The target is methylated-DNA--protein-cysteine methyltransferase from Diabrotica.

Target sequence: MSPNFIISKISNAEYKEKSPVSITYGKLETKYGKSVLAFLEKQICFVSFGDDFNSGIKVLQTNFPTADFTCDDSIATSKIHYFDPNTTEDIKLILKGTEFEIMVWEYLLQIKEGTTVPYEEVAKGIGKPTAVRAVANAIGKNNIAFFIPCHRVISKTGDPGKYGWGRDRKLKMLADENVFF

Starting minibinder sequence: NEELRRIRRQIRRKIKQYLQLLYLLREAGRNGGDKEEIRRLAREAERVYEEIRRLFKRYQEEARRAQQ

The predicted pose of the binder on its target:
């Protein structure tokens, strides 16, 4: 069973026009490590994982320049159940990026839990079959780890490759998904 | 598809094995551990990682075949 995602989009140009925006973030301990969960207009705009919170906060600040940040851990801890694969609650995401990046990330949301696809299939799926390198770059720039399932993209050689938040976390996410024996 | 389910079970098992080896490597490094034990764990982790890579490749090949 998969959560229902409600998707909003903001281009990099729109973001600049609206700046400074207000972003609230919180720190959350998850089974995938220390997570920074951030919200823009009450929609998840950023999710990170790591061995500490400060590195995640730095990436948040880099990816959302000029924002006014407020730390409120209760907004993050109230969402711990979102990381449960059986959650049925609507999850609101706001995607910030180029038109191409958003197209890639929206395609990733269609990849079913418990499956993997090669980068070439993503490129083909968005109608740009020769843009495999650009697709891989867009996947690596995903602001919203876990919920936008970039971890489900595996090289056609089978190598899980790099993951922005650690290869071991990518593998753990894949091992935890829809394990019907 | 039963073959896909079988491959996924193998992948899950090997990922758990690999993650346990990484945990042991971190513990050995943190405790100032025996360098030969660290090398042995690292070699084993590399072998299990290669098994995972081959299983993912098989999964994707089988998934493509099942769509035809």
């Amino acid at each position: 069973m998969s959560p229902n995602f409600i998707i909003s989009k903001i281009s990099n140009a729109e973001y600049k026009e609206k700046s400074p925006v207000s972003i609230t973030y919180g720190k959350l301990e998850t089974k995938y490590g220390k997570s920074v969960l951030a919200f823009l207009e009450k929609q998840i705009c950023f999710v990170s994982f790591g061995d500490d919170f400060n590195s995640g906060i730095k990436v948040l600040q880099t990816n959302f320049p000029t924002a006014d940040f407020t730390c409120d851990d209760s907004i993050a801890t109230s969402k711990i159940h979102y990381f449960d694969p059986n959650t049925t609650e609507d999850i609101k995401l706001i995607l910030k990026g180029t038109e191409f990046e958003i197209m890639v990330w929206e395609y990733l949301l269609q990849i079913k839990e418990g499956t993997t696809v090669p980068y070439e299939e993503v490129a083909k799926g968005i109608g740009k079959p020769t843009a495999v390198r650009a697709v891989a770059n867009a996947i690596g720039k995903n602001n919203i780890a876990f919920f936008i399932p970039c971890h489900r993209v595996i090289s056609k050689t089978g190598d899980p490759g790099k993951y922005g938040w650690g290869r071991d976390r990518k593998l753990k996410m894949l091992a935890d998904e829809n394990v019907f024996f | 598809n039963e073959e896909l389910r079988r491959i996924r079970r193998q992948i899950r098992r090997k990922i758990k094995q690999y993650l346990q080896l990484l945990y042991l490597l971190r513990e050995a490094g943190r405790n100032g551990g025996d360098k030969e034990e660290i090398r042995r764990l690292a070699r084993e982790a590399e072998r299990v990682y290669e098994e995972i890579r081959r299983l993912f490749k098989r999964y994707q090949e089988e998934a493509r075949r099942a769509q035809q």

All structures and binding effects described here are computed predictions, not measurements.

The first candidate carries Leu22→His, Phe56→Tyr and Gln60→Phe. On binder helix 1, Leu22 grazes target Asp168. On helix 2, Phe56 rests against target Thr116, Ile154, Gly158, Pro160, Leu171 and Leu174, while Gln60 meets target Pro118 and hydrogen-bonds to the Ile154 backbone. For this variant, the predicted binding affinity improves.

His22 hydrogen-bonds to target Asp168, Tyr56 keeps its predecessor's contacts except the two leucines, and Phe60 covers target Val117, Pro118, Ile154 and Lys156. A polar partner for the aspartate and a ring over a largely nonpolar patch may both help. This candidate becomes the template, the design on which further substitutions are made.

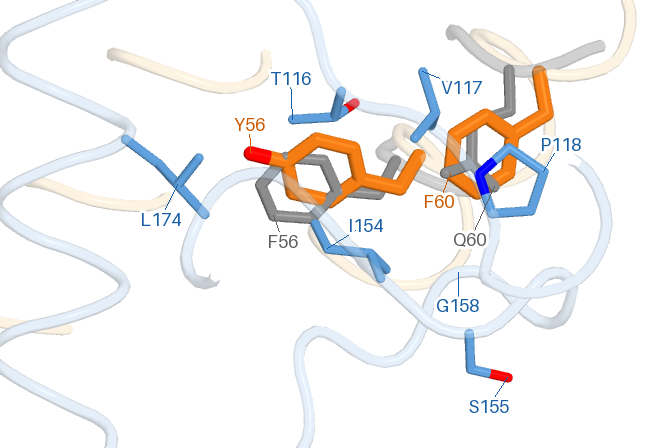
Phe56→Tyr and Gln60→Phe near target Thr116, Pro118 and Ile154, with old side chains gray, new ones orange and target residues blue. The close-ups each come from a single predicted structure, whose polar contacts are dashed; the text goes by what most predictions agree on, which may be fewer bonds.

Next come Arg12→Asn, Ile15→Leu and Tyr59→Phe. In the template, Arg12 lies against target Ala175, Asn178 and Val179, Ile15 meets target Leu171 and Ala175, and Tyr59 skims the target's Gly114–Thr116 loop. When these substitutions are introduced, predicted binding is greatly weakened.

Asn12 touches only target Asn178, Leu15 adds target Leu174, and Phe59 has no lasting contact. These modest changes do not reveal which substitution is responsible.

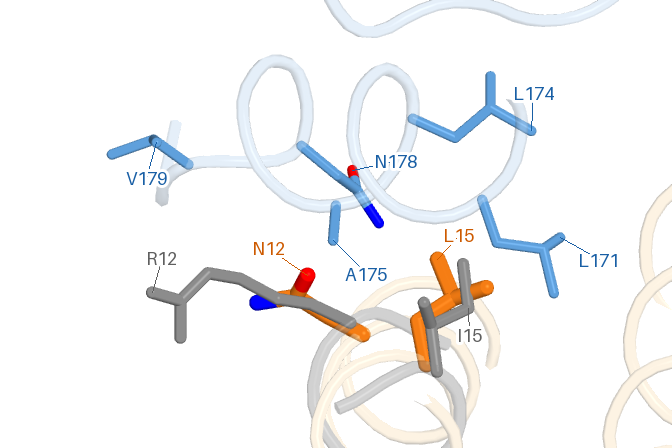
Ile15→Leu and Arg12→Asn beside target Leu171, Leu174, Ala175 and Asn178.

Another candidate combines Arg13→Glu, Ile15→Leu and Ala63→Arg. Of the old residues, only Ile15 consistently touches the target, at Leu171 and Ala175. In the model, this variant seems to bind about as strongly as the template, which is kept.

Glu13 finds no partner, Leu15 again reaches target Leu174, and Arg63 forms a salt bridge with target Glu121. Leucine appears tolerable at position 15 in this company, but added contacts need not bring a net gain.

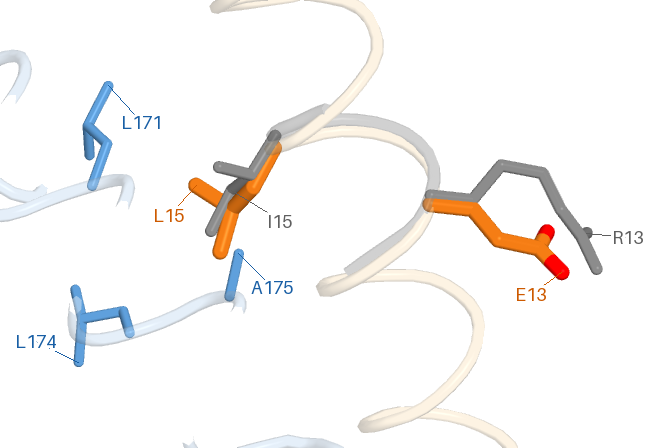
Ile15→Leu and Arg13→Glu, shown with target Leu171, Leu174 and Ala175.

Now consider Arg8→Lys, Arg12→Gln and Tyr56→Trp. Arg8 hydrogen-bonds to target Asn178 and the Gly114 backbone, Arg12 leans on target Ala175, Asn178 and Val179, and Tyr56 sits among target Thr116, Ile154, Gly158 and Pro160. Introduce all three and what you get is a large decline in predicted binding.

Lys8 keeps only the bond to Gly114, Gln12 engages target Asn178 and Phe181, and Trp56 hydrogen-bonds to Thr116 and reaches target Leu171 and Leu174. Binder Tyr49 stops packing against target Asp159. The bulkier ring may disturb the surrounding fit, though its effect is not isolated.

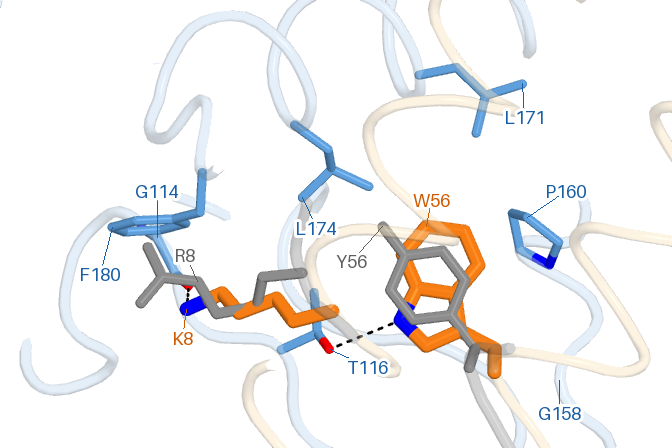
Tyr56→Trp and Arg8→Lys near target Gly114, Thr116, Pro160 and Leu174.

The next substitutions are Ile15→Glu, His22→Phe and Ile52→Val. Ile15 contacts target Leu171 and Ala175, His22 hydrogen-bonds to target Asp168, and Ile52 brushes target Gly158 and Pro160. For this candidate, the computed affinity declines sharply.

No reliable bound structure emerges, so new contacts cannot be read. Plausibly, glutamate puts a charge against a nonpolar surface, while phenylalanine cannot supply histidine's hydrogen bond.

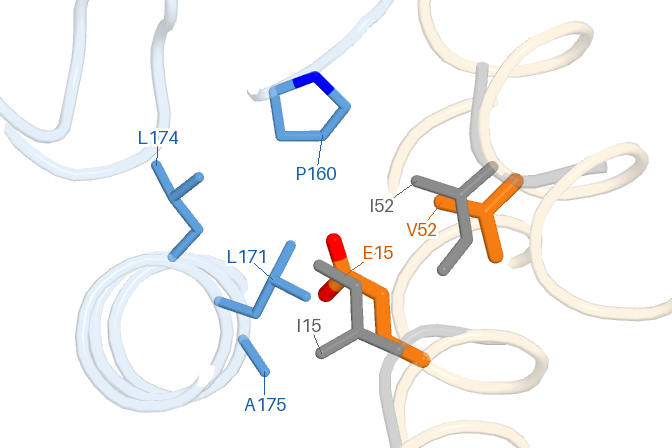
Ile15→Glu and Ile52→Val laid onto the template's pose, near target Pro160, Leu171 and Ala175.

Arg9→His, Ile15→Thr and Arg53→Glu follow. Arg9 has no regular partner, Ile15 lies on target Leu171 and Ala175, and Arg53 runs along target Gly158 and Asp159 while hydrogen-bonding to the Thr157 backbone. When these enter the template, modelled binding is severely weakened.

The binder cannot be placed with confidence. Glu53 may be repelled by target Asp159, and threonine offers less nonpolar surface than isoleucine.

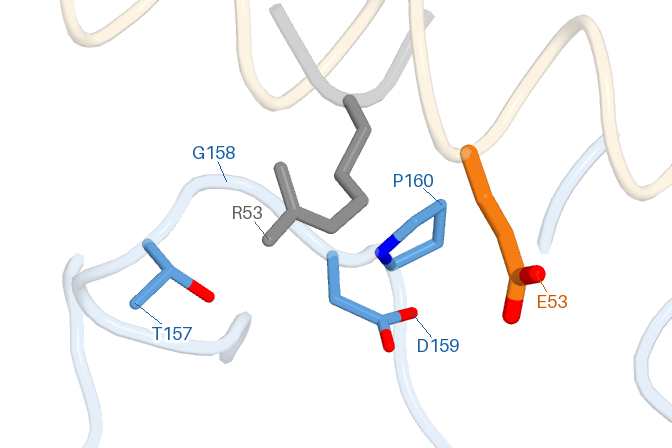
Arg53→Glu beside target Thr157, Gly158, Asp159 and Pro160.

The following candidate has Arg5→Trp, Leu19→Phe and Phe60→Leu. Arg5 makes no persistent contact, Leu19 fits among target Asp168, Leu171 and Lys172, and Phe60 covers the target patch around Pro118 and Ile154. The prediction suggests that this variant binds far less strongly than the template.

Its position on the target is uncertain. A ring might crowd position 19, while leucine might cover too little at position 60.

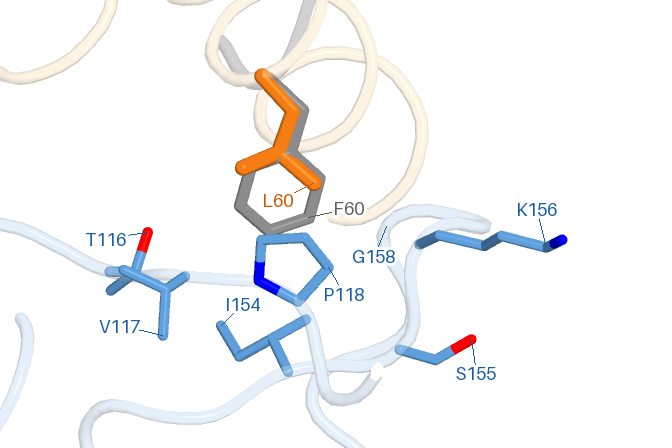
Phe60→Leu overlaid on the template's pose, with target Val117, Pro118, Ile154 and Lys156.

Arg5→Leu, Arg12→Tyr and Tyr18→Arg all fall on helix 1. Arg5 lacks a steady partner, Arg12 touches target Ala175, Asn178 and Val179, and Tyr18 rests on target Leu171. Make these substitutions and you get a steep drop in computed binding.

Leu5 grazes target Phe180, and Tyr12 preserves the arginine's contacts. Arg18 pairs with target Asp168 but sits near the positively charged target Arg167, and binder Arg26 loses its own bridge to Asp168. The likely cost is that one salt bridge merely replaces another, with added repulsion and less packing on Leu171.

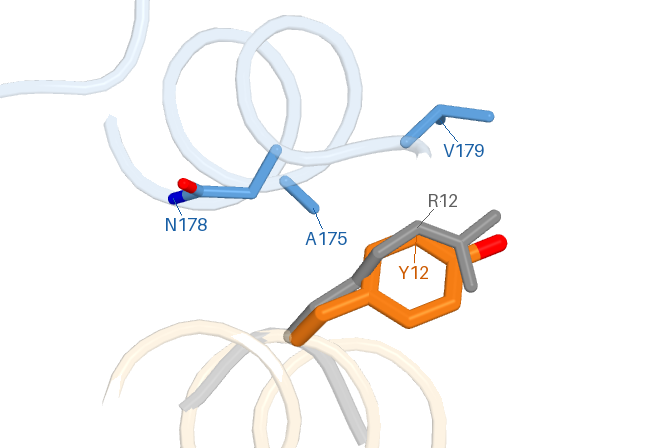
Arg12→Tyr beside target Ala175, Asn178 and Val179.

Three previously seen substitutions now come together: Arg8→Lys, Arg12→Asn and Ala63→Arg. Arg8 bonds to target Gly114 and Asn178, Arg12 lies across target Ala175, Asn178 and Val179, and Ala63 has no stable contact. For this variant, the predicted affinity improves.

Lys8 hydrogen-bonds to the backbones of target Gly114 and Phe181, Asn12 bonds to target Asn178 and the Ala175 backbone, and Arg63 bridges to target Glu121. Binder Tyr59 also gains a bond to the target's Thr116 backbone. This polar network probably depends on the combination, since each substitution has appeared in a candidate that brought no gain. All three are carried forward in the new template.

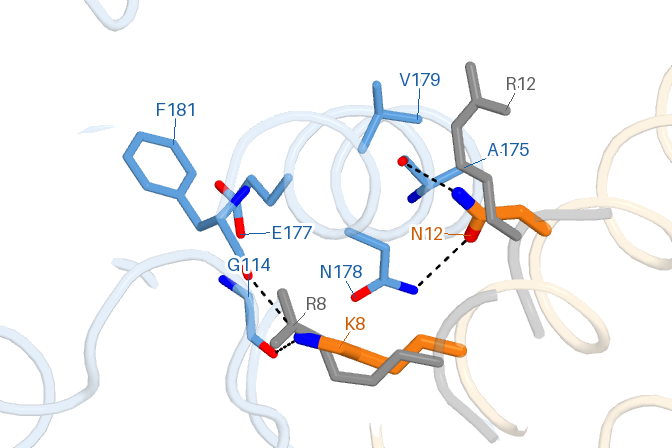
Arg12→Asn and Arg8→Lys among target Gly114, Ala175, Asn178 and Phe181.

This template receives Ile15→Val, Leu19→Phe and Lys57→Glu. Ile15 touches target Leu171 and Ala175, Leu19 meets target Asp168 and Lys172, and Lys57 skims the target's Lys156–Gly158 loop. Once they are introduced, binding is predicted to be much weaker.

There is no dependable pose to inspect. Both candidates containing Phe19 share this fate, hinting at crowding, although the smaller Val15 or the reversed charge at position 57 could contribute.

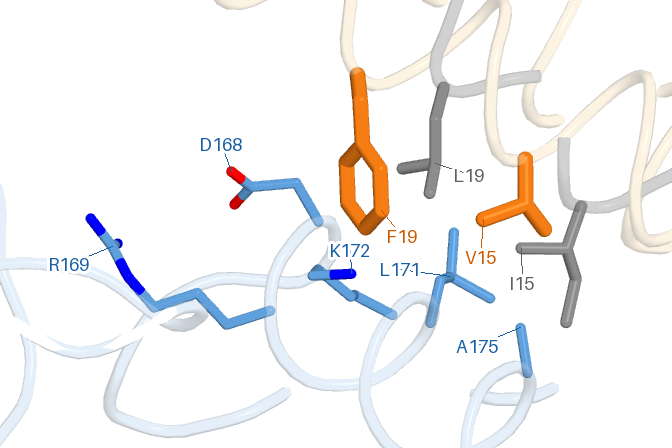
Leu19→Phe and Ile15→Val near target Asp168, Leu171, Lys172 and Ala175.

Take Lys8→His, Asn12→Ile and Arg53→His. Lys8 bonds to target Gly114 and Phe181, Asn12 bonds to target Ala175 and Asn178, and Arg53 now forms a salt bridge with target Asp159. As modelled, this candidate seems to bind much less strongly than the template.

His8 and Ile12 make none of those hydrogen bonds, and His53 trades the salt bridge for a bond to the Asp159 backbone. Binder Ile15 and Tyr49 also lose contacts. Removing several polar anchors at once probably accounts for the decline.

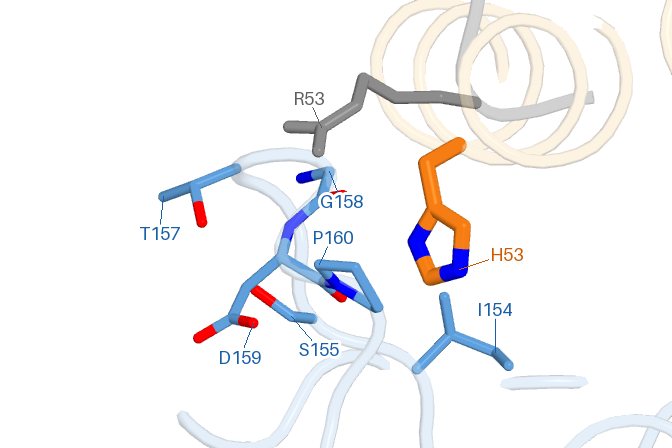
Arg53→His beside target Gly158, Asp159 and Pro160.

Another candidate carries His22→Asp, Asn31→Arg and Arg53→Phe. His22 and Arg53 engage target Asp168 and Asp159, respectively, whereas Asn31 has no consistent contact. Introduce this set and the result is a decline in predicted binding.

Asp22 places a negative charge near Asp168, and Arg31 remains unpartnered. Phe53 lies along target Gly158, Asp159 and Pro160 but cannot form a salt bridge. Poorer charge matching at both aspartates seems to outweigh a new bridge between binder Glu46 and target Arg167.

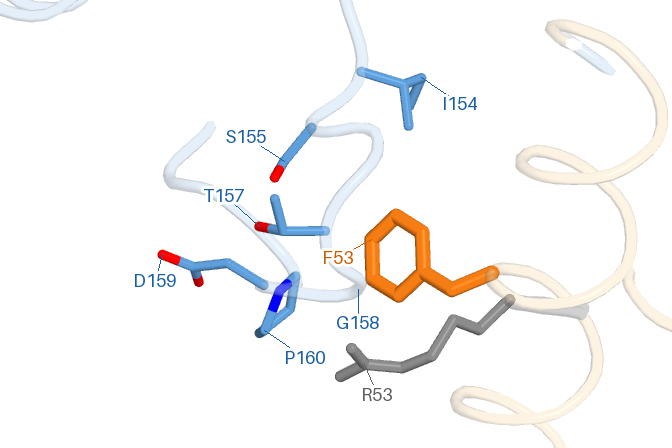
Arg53→Phe near target Thr157, Gly158, Asp159 and Pro160.

Next are Ile11→Met, Asn12→Ser and Tyr49→Arg. Ile11 brushes target Asn178, and Asn12 bonds to target Ala175 and Asn178. Tyr49 lies against target Asp159, Pro160 and Arg167, hydrogen-bonding to Asp159 and the Gly161 backbone. For this variant, the computed affinity falls steeply.

The model yields no trustworthy complex. Serine may be too short to reproduce asparagine's bonds, and Arg49 would replace a well-connected ring with a positive charge near target Arg167.

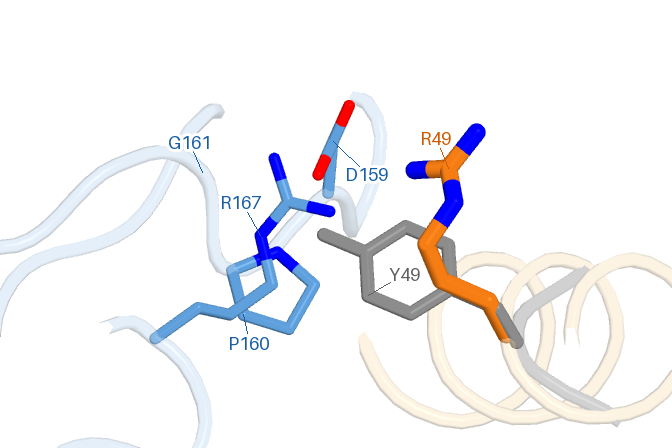
Tyr49→Arg laid onto the template's pose, with target Asp159, Pro160, Gly161 and Arg167.

Arg53→Lys, Lys57→Leu and Phe60→Leu alter helix 2. Arg53 pairs with target Asp159, Lys57 lightly touches the target loop around Thr157, and Phe60 spans target Thr116, Val117, Pro118, Ile154 and Lys156. When these are placed in the template, expected binding is greatly weakened.

Lys53 retains the salt bridge and Leu57 meets Thr157, but Leu60 holds only Lys156. The binder shifts, and its Lys8 and Asn12 lose their bonds to target Gly114 and Ala175. Loss of the broad aromatic contact is a plausible cause.

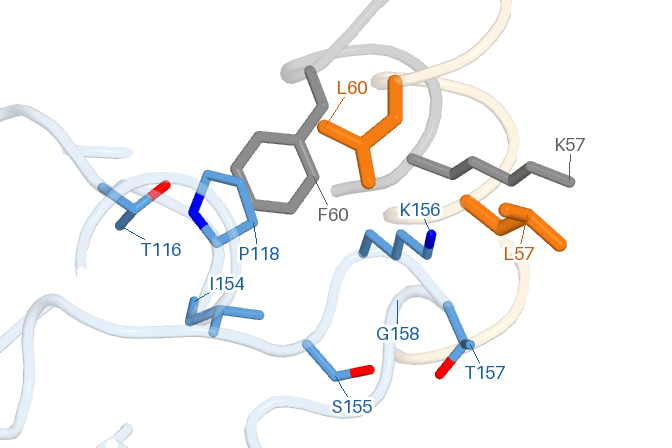
Phe60→Leu and Lys57→Leu near target Pro118, Ile154, Lys156 and Thr157.

On the same helix come Arg53→Met, Tyr56→Arg and Phe60→Val. Arg53 bridges to target Asp159, while Tyr56 and Phe60 share target Thr116 and Ile154 among their contacts. This candidate is predicted to bind far less strongly than the template.

The binder settles in a different position. Met53 touches target Asp159 and Pro160 without a salt bridge, Arg56 meets target Gly158 and Phe181, and Val60 has no lasting contact. The two rings probably help seat the whole binder, since even its Lys8 loses both backbone bonds.

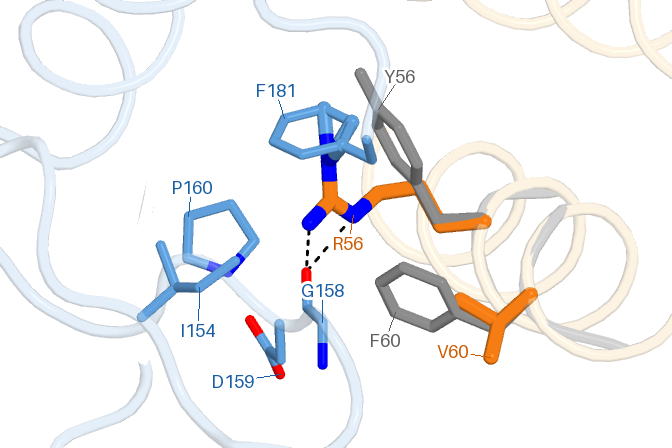
Tyr56→Arg and Phe60→Val near target Ile154, Gly158 and Phe181, with the template binder laid onto the candidate's pose.

Arg53→His, Tyr56→Leu and Phe60→Ser revisit those positions, replacing the partner of target Asp159 and the two rings on target Thr116 and Ile154. Introduce them and what you get is a large loss of modelled binding.

No convincing placement is found. Leucine and serine presumably leave much of the surface beneath the rings uncovered, and histidine, usually neutral, is a poor stand-in for arginine's charge.

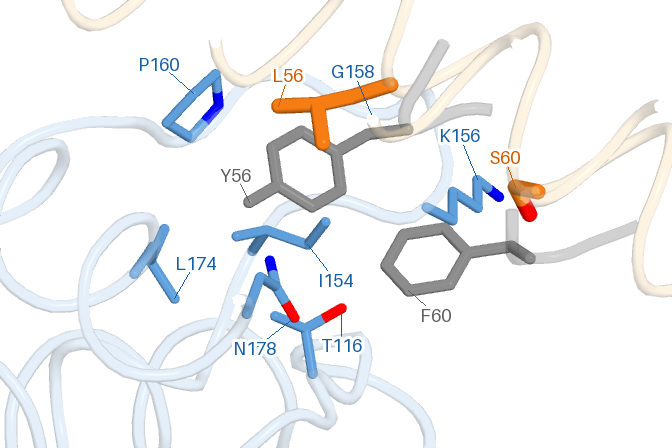
Tyr56→Leu and Phe60→Ser with target Thr116, Ile154, Lys156 and Pro160.

A further candidate combines Ile15→Leu, Ile52→Thr and Phe60→Arg. Ile15 rests on target Leu171 and Ala175, Ile52 grazes target Gly158 and Pro160, and Phe60 covers the target patch that includes Pro118, Ile154 and Lys156. For this variant, the predicted affinity declines greatly.

The bound arrangement is unresolved. Because Leu15 appeared tolerable in an earlier candidate, suspicion falls more on Arg60, which would bring charge to a largely nonpolar patch beside a lysine. A contribution from Thr52 cannot be excluded.

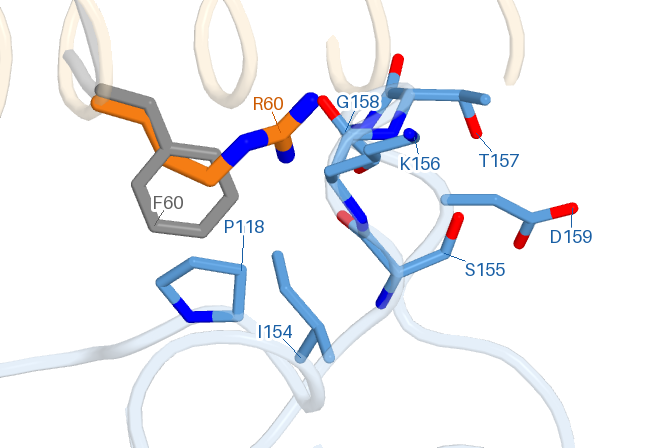
Phe60→Arg overlaid on the template's pose, beside target Pro118, Ile154 and Lys156.

Now take Asn12→Glu, Phe60→Lys and Arg63→Lys. Asn12 hydrogen-bonds to target Ala175 and Asn178, Phe60 lies over target Pro118, Ile154 and their neighbours, and Arg63 pairs with target Glu121. When these are introduced into the template, computed binding is severely weakened.

The pose is too uncertain to assign contacts. Glutamate cannot donate asparagine's hydrogen bond to a backbone carbonyl, and lysine lacks phenylalanine's flat face, so either may matter more than the charge-preserving change at position 63.

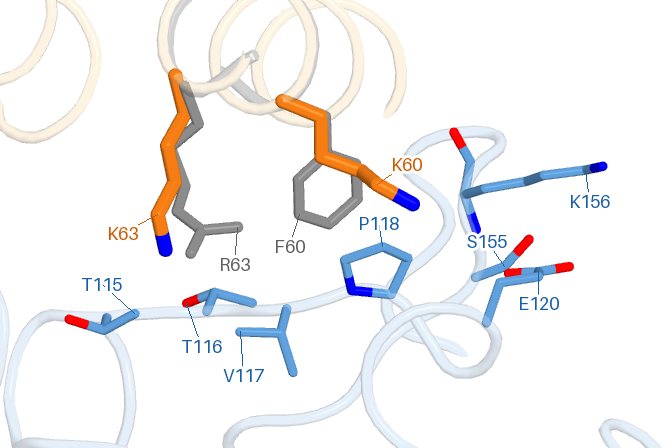
Phe60→Lys and Arg63→Lys laid onto the template's pose, near target Thr116, Pro118, Glu120 and Lys156.

The best design overall is the ninth candidate, which carries Arg8→Lys, Arg12→Asn, Leu22→His, Phe56→Tyr, Gln60→Phe and Ala63→Arg. Its interface is modelled with confidence, and it is predicted to bind far better than the starting design.

Final sequence: NEELRRIKRQINRKIKQYLQLHYLLREAGRNGGDKEEIRRLAREAERVYEEIRRLYKRYFEERRRAQQ

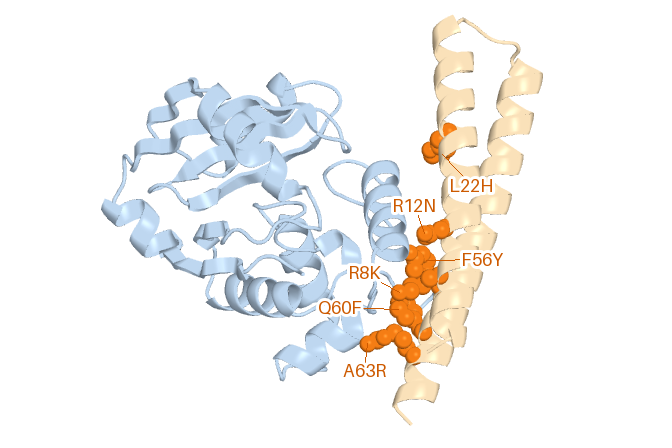
The whole final complex, with the target pale blue, the binder pale orange and side chains that differ from the start as orange spheres.

On binder helix 2, the predictions favor a row of aromatic side chains: Tyr49 against target Asp159, Pro160 and Arg167, Tyr56 among target Thr116, Ile154 and Pro160, and Phe60 over target Pro118 and Ile154. Around them, Arg53 and Arg63 supply positive charges for target Asp159 and Glu121, and Tyr59 hydrogen-bonds to the target's Thr116 backbone.

On helix 1, they favor the hydrogen-bond donors Lys8 and Asn12 together, facing target Gly114, Ala175, Asn178 and Phe181. Binder Ile15, Tyr18 and Leu19 provide nonpolar surface along the target helix around Leu171, while binder His22 and Arg26 offer target Asp168 a hydrogen bond and a salt bridge.

Because every candidate changes three residues, preferences at single positions remain inferences. With that caution, the predictions argue against small or charged replacements for the binder's rings, extra bulk at positions 19 and 56, polar residues at 15, acids at 22 and 53, and arginine at 18 or 49, close to the target's Arg167.